User: The target is protein TusB from Enterobacterales: MLHTLRHSPFQCDFSALLRMLGPDDDLLMLEDGVIAALSATESLRALQASGAALFALGDDLVARGLSRYIPVEIRLVDYNGFVALAVKNPQQMVW

The starting antibody Fv, numbered sequentially along each chain: VH: QVHLVQSGAEVKEPGSSVTVSCKASGGISSHDVISWVRQAPGQGLEWMGGIIPVYGTATSAQRFQGRVTFTADESTTTVYMDLSSLRSDDTAVYYCARARLVIFDPGYKFRNRPLISWGQGTLVTVSS VL: EIVMTQSPATLSLSSGERATLSCRASRSVDDDLAWYQQKPGQAPRLLIYDASTLLTGFSARFAGSGSGTEFTLTISSLQSEDSAIYYCQQYEDGSPTTFGQGTKVEIK

Folding the sequences together gives this model.
Amino acid sequence: MLHTLRHSPFQCDFSALLRMLGPDDDLLMLEDGVIAALSATESLRALQASGAALFALGDDLVARGLSRYIPVEIRLVDYNGFVALAVKNPQQMVW
Amino acid sequence: QVHLVQSGAEVKEPGSSVTVSCKASGGISSHDVISWVRQAPGQGLEWMGGIIPVYGTATSAQRFQGRVTFTADESTTTVYMDLSSLRSDDTAVYYCARARLVIFDPGYKFRNRPLISWGQGTLVTVSS
Amino acid sequence: EIVMTQSPATLSLSSGERATLSCRASRSVDDDLAWYQQKPGQAPRLLIYDASTLLTGFSARFAGSGSGTEFTLTISSLQSEDSAIYYCQQYEDGSPTTFGQGTKVEIK
Repeated sequence: MLHTLRHSPFQCDFSALLRMLGPDDDLLMLEDGVIAALSATESLRALQASGAALFALGDDLVARGLSRYIPVEIRLVDYNGFVALAVKNPQQMVW
Repeated sequence: QVHLVQSGAEVKEPGSSVTVSCKASGGISSHDVISWVRQAPGQGLEWMGGIIPVYGTATSAQRFQGRVTFTADESTTTVYMDLSSLRSDDTAVYYCARARLVIFDPGYKFRNRPLISWGQGTLVTVSS
Repeated sequence: EIVMTQSPATLSLSSGERATLSCRASRSVDDDLAWYQQKPGQAPRLLIYDASTLLTGFSARFAGSGSGTEFTLTISSLQSEDSAIYYCQQYEDGSPTTFGQGTKVEIK
């Protein structure tokens, strides 16, 4: 399943997202959701523990000046990468 | 997870050319750089250059300028290294490796970054 | 060109000992320093980047420290699977990236 996180972990039901995430899922962080990927945060540690594949929309990081603070393990994608994730996953959930 | 899969080993004559391919499973984005690093037998690592595949922008280390070319085919998610005028001291394992493109400016200069994931390597042997 | 010098060339230790590997830059690279582990017949693996950030999947026995010109990789309790060659790499903006010549770590 593709999960898209558009909201900061402080502005959505992040614990519900964490309960839904598993090793066969893809998570794309975009818009303010990219804040969940910041290095040395509890939100990042929790996402890494889920076993899901973690992605962030690189343009949203650049727009927020956050690119340097994202661990190298997070794959940065562009809009074509977002479309590819949506095609790969027959089901999608928005947060 | 991005996996880089390289073409098989090659044996070449001096003066010839070689092409090594590097296919990125999971795709290539505008935020990816593919760098090339070689390792002669029993020796350390030597950076050769790299390419931003989505933009086709390449740079090479000065010692390889004129002999190495990097190209990309986005439709197959594959990057190529072409090395010409081969000599016996070009015998090495050739690696492709993925880095993150963090900074892009209008006058773009290729920036070196930690090499996050590596291909399995391609042995190129140049016989005497 | 920034020259990276690693020491020692070979480090032979018993299992459970603390390994200390040094990497020195000919001029400041700030914290733009990575460490790679390479086992025989394998590609290098990124171990540490930005001098001290350990990649997910490596044991907390590995630690990187330093900034500027002096950097250290420490393995707190050496295990048999840690036997490898370790390379440092600088990626300071404005200079071509360079690697140290490597430190071979082996178990007695």

All structures and outcomes here are computed predictions, with no experimental test behind them.

What happens with light Y to D at position 49 and L to F at position 55?

Reply: A large predicted loss, so the starting design stays. Light Y49 rests against target V72 and hydrogen-bonds to its backbone, and light L55 also touches V72. The variant has no reliable pose, but a short, charged aspartate plausibly suits this hydrophobic spot poorly.

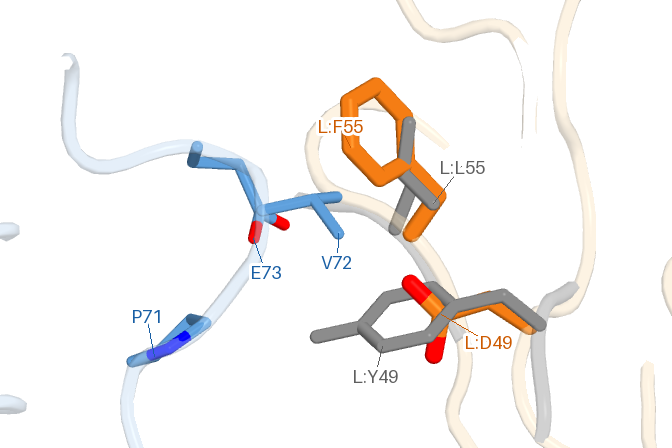
Light Y49D and L55F laid onto the earlier pose near target P71, V72 and E73, with old side chains gray, new ones orange and target residues blue. These views use one predicted model apiece and draw its polar contacts as dashes; a bond that most other predictions lack is treated as absent in the text.

User: And heavy I to V at position 103, with light D to N at position 93?

Reply: Predicted binding is essentially unchanged, and neither edit is kept. Heavy I103 only grazes target R68, while valine settles against target V62. Light position 93 makes no lasting contact either way.

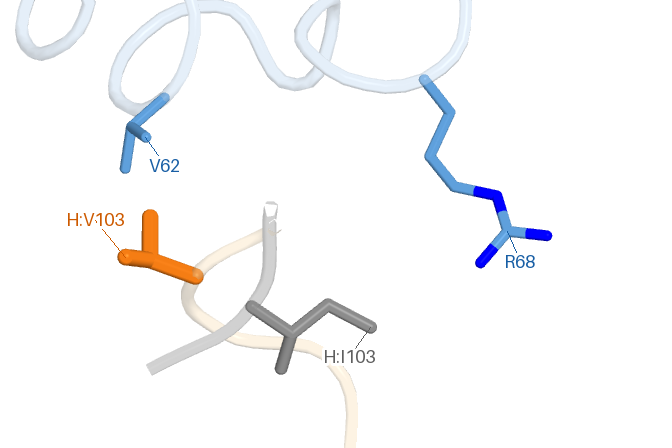
Heavy I103V with target V62 and R68.

User: What about heavy H to Y at position 31 and D to E at position 32?

Reply: The pair is predicted to strengthen binding and becomes the best design so far. Heavy H31 touches target G58 and L76 and hydrogen-bonds to D59. The larger tyrosine preserves that, extends to V77 and D78, and also bonds to the D59 backbone. Heavy E32 retains the salt bridge to target R75, so tyrosine is the likelier contributor.

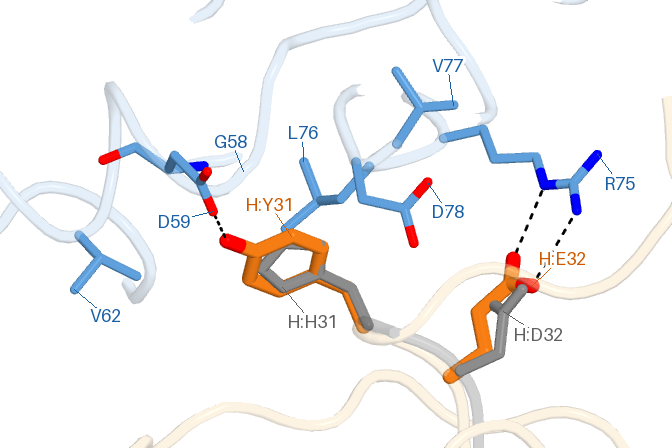
Heavy H31Y and D32E with target G58, D59, V62 and R75 to D78.

User: Next, heavy G to D at position 26, S to L at 30, R to G at 100 and I to V at 116?

Reply: The variant ranks about level and is set aside. The pose shifts: heavy D26 forms a salt bridge with target R75, heavy I28 gains packing, and heavy V116 still meets target V72. However, heavy L30 and G100 give up hydrogen bonds to target D78 and the target backbone, respectively. Gains and losses may cancel.

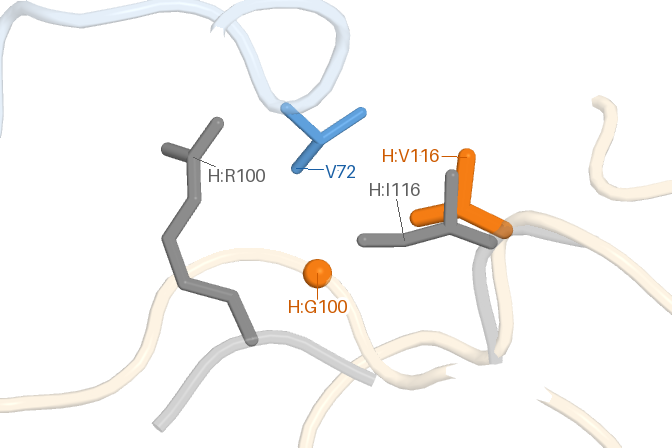
Heavy R100G and I116V near target V72, with the old binder laid onto the new pose.

User: How about heavy E to D at position 32, V to H at 102, I to D at 103 and F to P at 104?

Reply: The modelled interaction gets stronger, and all four edits carry forward. Heavy H102 lies against target R68, which valine only brushed, perhaps because its ring offers more surface. Heavy D32 still pairs with target R75, heavy D103 skims target V62, and heavy P104 makes no stable contact. No single edit can take the credit.

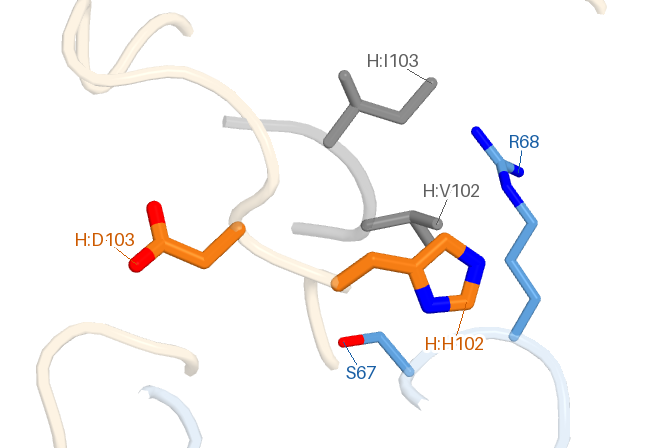
Heavy V102H and I103D with target S67 and R68.

User: Then heavy G to S at position 26 and S to G at 30, plus light L to E at 55 and T to V at 56?

Reply: These are expected to reduce affinity and are dropped. Heavy S26 still hydrogen-bonds to target R75, but heavy G30 loses the bond to target D78, and light V56 loses those to target Q48 and E73. Light E55 also brings negative charge beside target E73, probably causing repulsion.

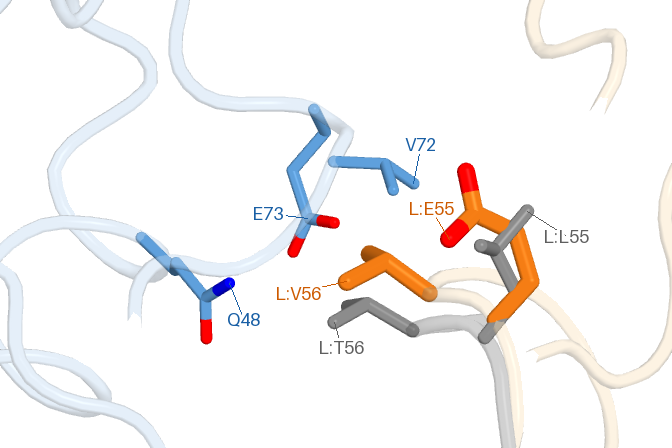
Light T56V and L55E with target Q48, V72 and E73.

User: What of heavy S to R at position 30 and Y to T at 31, with light Y to W at 49 and T to R at 56?

Reply: This ranks far lower and is discarded. All four original residues hydrogen-bond to the target, and both tyrosines also pack against it. Without a dependable pose, the loss cannot be traced to any one edit.

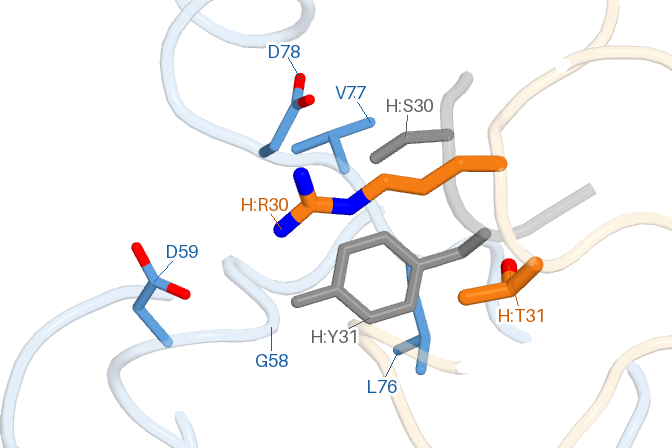
Heavy Y31T and S30R with target G58, D59 and L76 to D78.

User: And heavy G to T at position 26 with Y to S at 31?

Reply: The predicted loss is large, so neither stays. Heavy T26 keeps the backbone bond to target R75 and adds a side-chain bond. Heavy S31, however, scarcely reaches target L76, abandoning the broad patch that tyrosine covers. The missing ring is the likely cause.

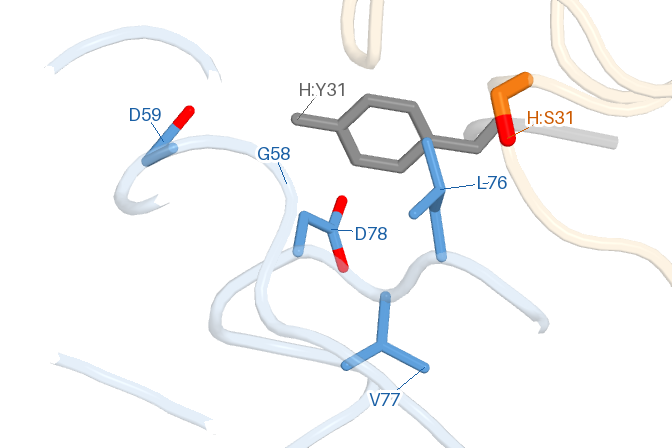
Heavy Y31S with target G58, D59 and L76 to D78.

User: What about heavy G to L at position 27, I to V at 28 and S to D at 30, with light Y to E at 49?

Reply: The modelled interaction gets much weaker, and the set is dropped. Heavy L27 adds packing on target V77 and G81, heavy V28 stays peripheral, and light E49 still contacts target V72. But heavy D30 replaces serine's side-chain bond to target D78 with a like charge, and heavy G26 loses its bond to target R75. Either could contribute.

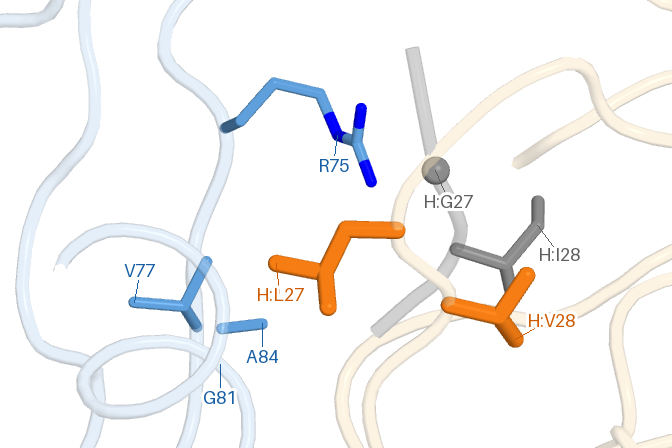
Heavy G27L and I28V with target R75, V77, G81 and A84.

User: Next, heavy G to Q at position 27, S to D at 30, Y to G at 31 and Y to H at 55?

Reply: These are predicted to weaken binding sharply and are not kept. No trustworthy pose emerges. Heavy Y55 has no regular contact to lose, so suspicion falls on CDR-H1, where G27 bonds to target R75, S30 bonds to target D78, and glycine removes Y31's ring.

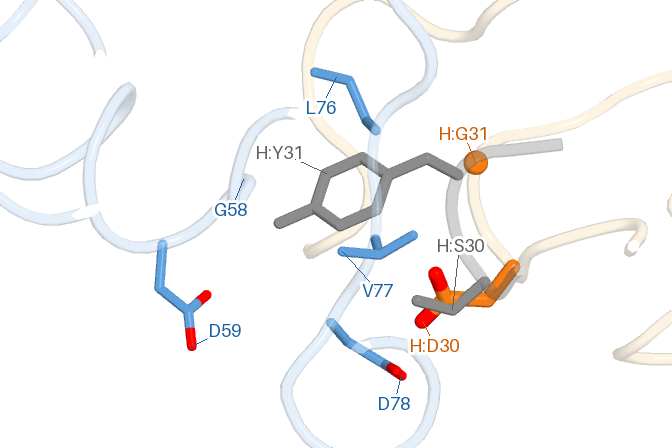
Heavy Y31G and S30D with target G58, D59 and L76 to D78.

User: How about heavy Y to S at position 31, R to N at 100, H to V at 102 and D to G at 103?

Reply: A large predicted loss, leaving the best design so far in place. The pose is uncertain, but the edits remove heavy Y31's ring, heavy H102's ring beside target R68, and heavy R100's long reach to the backbone of target I70, P71 and I74.

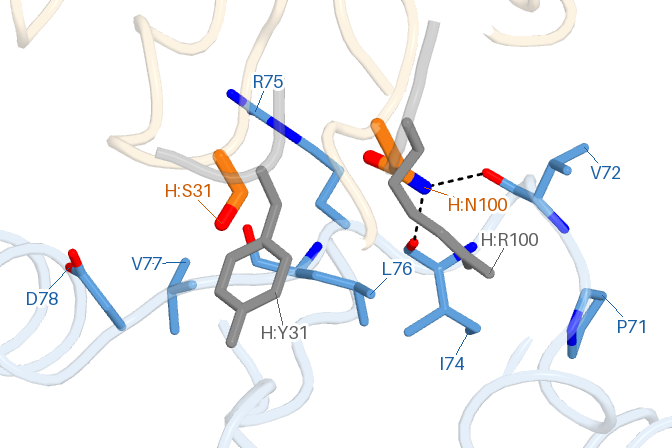
Heavy R100N and Y31S with target P71, V72 and I74 to D78.

User: And heavy R to Q at position 100 with light L to F at 55?

Reply: The pair is expected to enhance affinity, and both carry forward. Heavy Q100 bonds to the backbone of target I74 and L76 and packs against R75 and L76; a neutral amide may suit R75's neighborhood better than another positive charge. Light F55 covers target V72 as well as E73, though light T56 loses its side-chain bonds. Phenylalanine's acceptance here suggests that light D49 drove the first trial's loss.

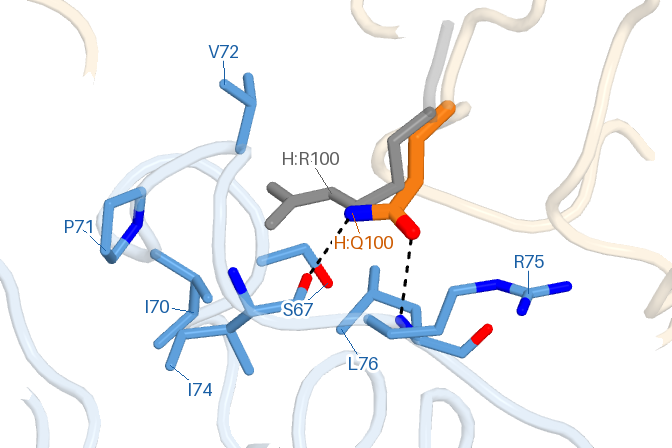
Heavy R100Q with target S67, I70 to V72 and I74 to L76.

User: What about heavy I to D at position 28 and R to Y at 113, with light Y to L at 49 and T to E at 56?

Reply: The variant ranks much lower and is discarded, with no credible pose. The heavy positions only skirt the target. Light L49 lacks the hydroxyl that bonds to target V72 and E73, and light E56 could repel E73, making those edits likelier causes.

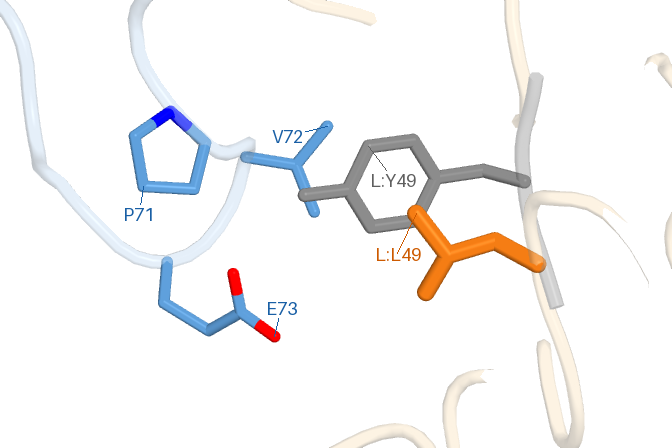
Light Y49L with target P71, V72 and E73.

User: Then heavy G to L at position 26, R to F at 113 and I to W at 116, plus light F to H at 55?

Reply: Modelled binding weakens greatly, so none is kept. Heavy L26 loses the backbone bond to target R75, and heavy F113 makes no lasting contact. Light H55 bonds to target E73, but both it and heavy W116 give up close packing on target V72, which may explain the drop.

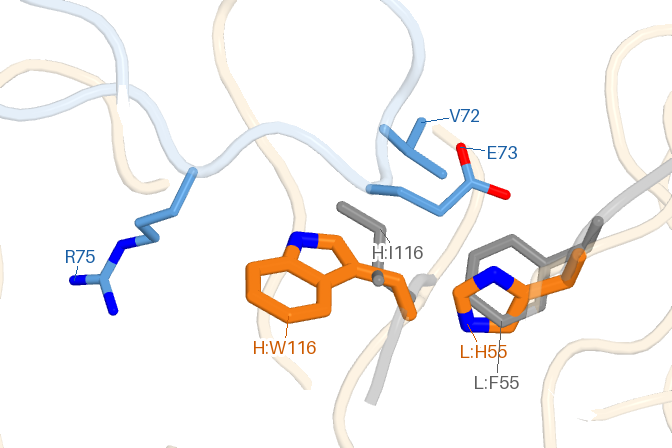
Light F55H and heavy I116W with target V72, E73 and R75.

User: And heavy G to D at position 26, P to D at 106 and R to L at 111, with light F to I at 55?

Reply: A predicted gain, giving a new best design so far. Light I55 packs against target E73 but leaves V72, while light T56 recovers its side-chain bonds to target Q48 and E73. Heavy D26 only brushes target R75, and heavy D106 and L111 make no stable contact, so the contacts explain this only partly.

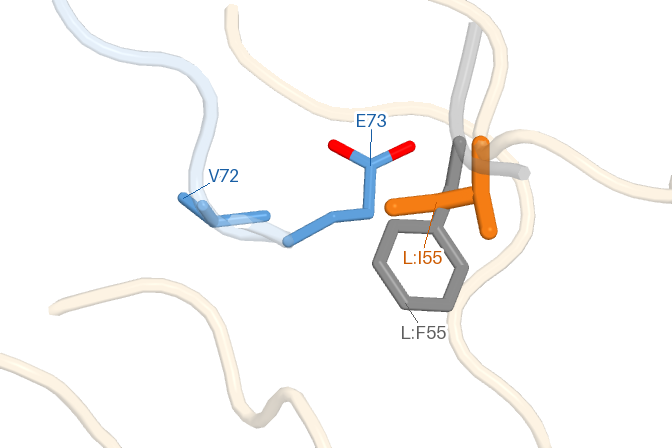
Light F55I with target V72 and E73.

User: What about heavy S to D at position 30 and L to I at 101?

Reply: This ranks lower and is dropped. Heavy position 101 grazes target L76 either way. Heavy D30 keeps its backbone bond to target D78 but trades serine's side-chain bond for a neighboring like charge, the probable cause.

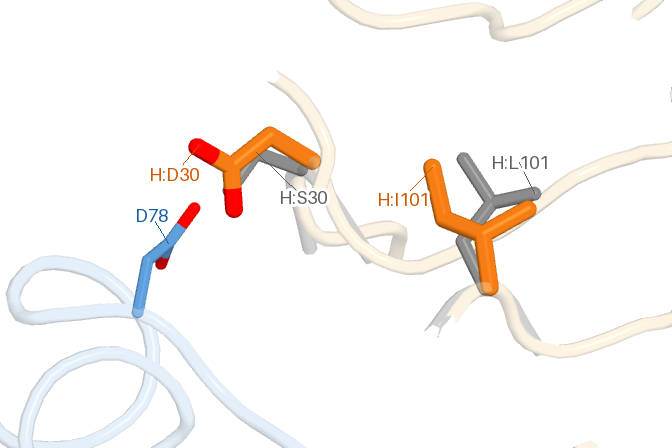
Heavy S30D and L101I with target D78.

User: Which design is best overall, and what does this target want?

Reply: The design from trial 15, which ranks far above the start and has a confidently predicted interface. It carries heavy D26, Y31, Q100, H102, D103, P104, D106 and L111, plus light I55.

Its sequence: VH: QVHLVQSGAEVKEPGSSVTVSCKASDGISSYDVISWVRQAPGQGLEWMGGIIPVYGTATSAQRFQGRVTFTADESTTTVYMDLSSLRSDDTAVYYCARAQLHDPDDGYKFLNRPLISWGQGTLVTVSS VL: EIVMTQSPATLSLSSGERATLSCRASRSVDDDLAWYQQKPGQAPRLLIYDASTLITGFSARFAGSGSGTEFTLTISSLQSEDSAIYYCQQYEDGSPTTFGQGTKVEIK

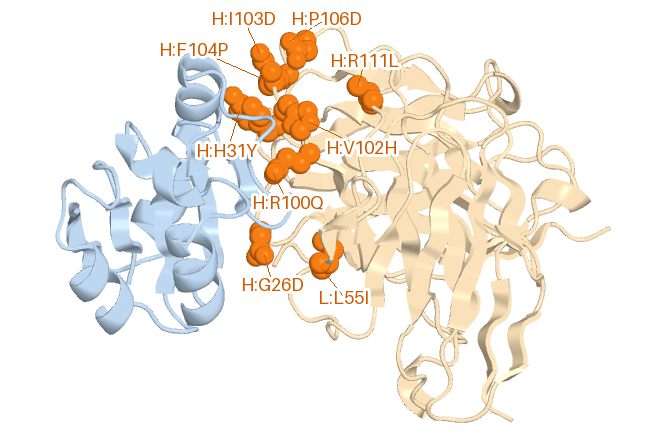
The final complex, with the target pale blue, the binder pale orange and side chains that differ from the start as orange spheres.

The predictions favor hydrogen bonding and packing along target V72 to D78, though grouped edits leave individual contributions uncertain. On the heavy chain, they favor a large polar aromatic, tyrosine, at 31 over target G58, D59 and L76; an acid at 32 for target R75; serine at 30 for target D78; a neutral amide, glutamine, at 100 for the target backbone; histidine at 102 beside target S67 and R68; and an aliphatic residue at 116 against target V72. On the light chain, they favor tyrosine at 49 against target V72, a hydrophobic residue at 55, and threonine at 56 for target Q48 and E73.

They argue against shrinking heavy Y31, replacing light Y49, or placing acids at heavy 30 or light 55 and 56, beside the target's own D78 and E73.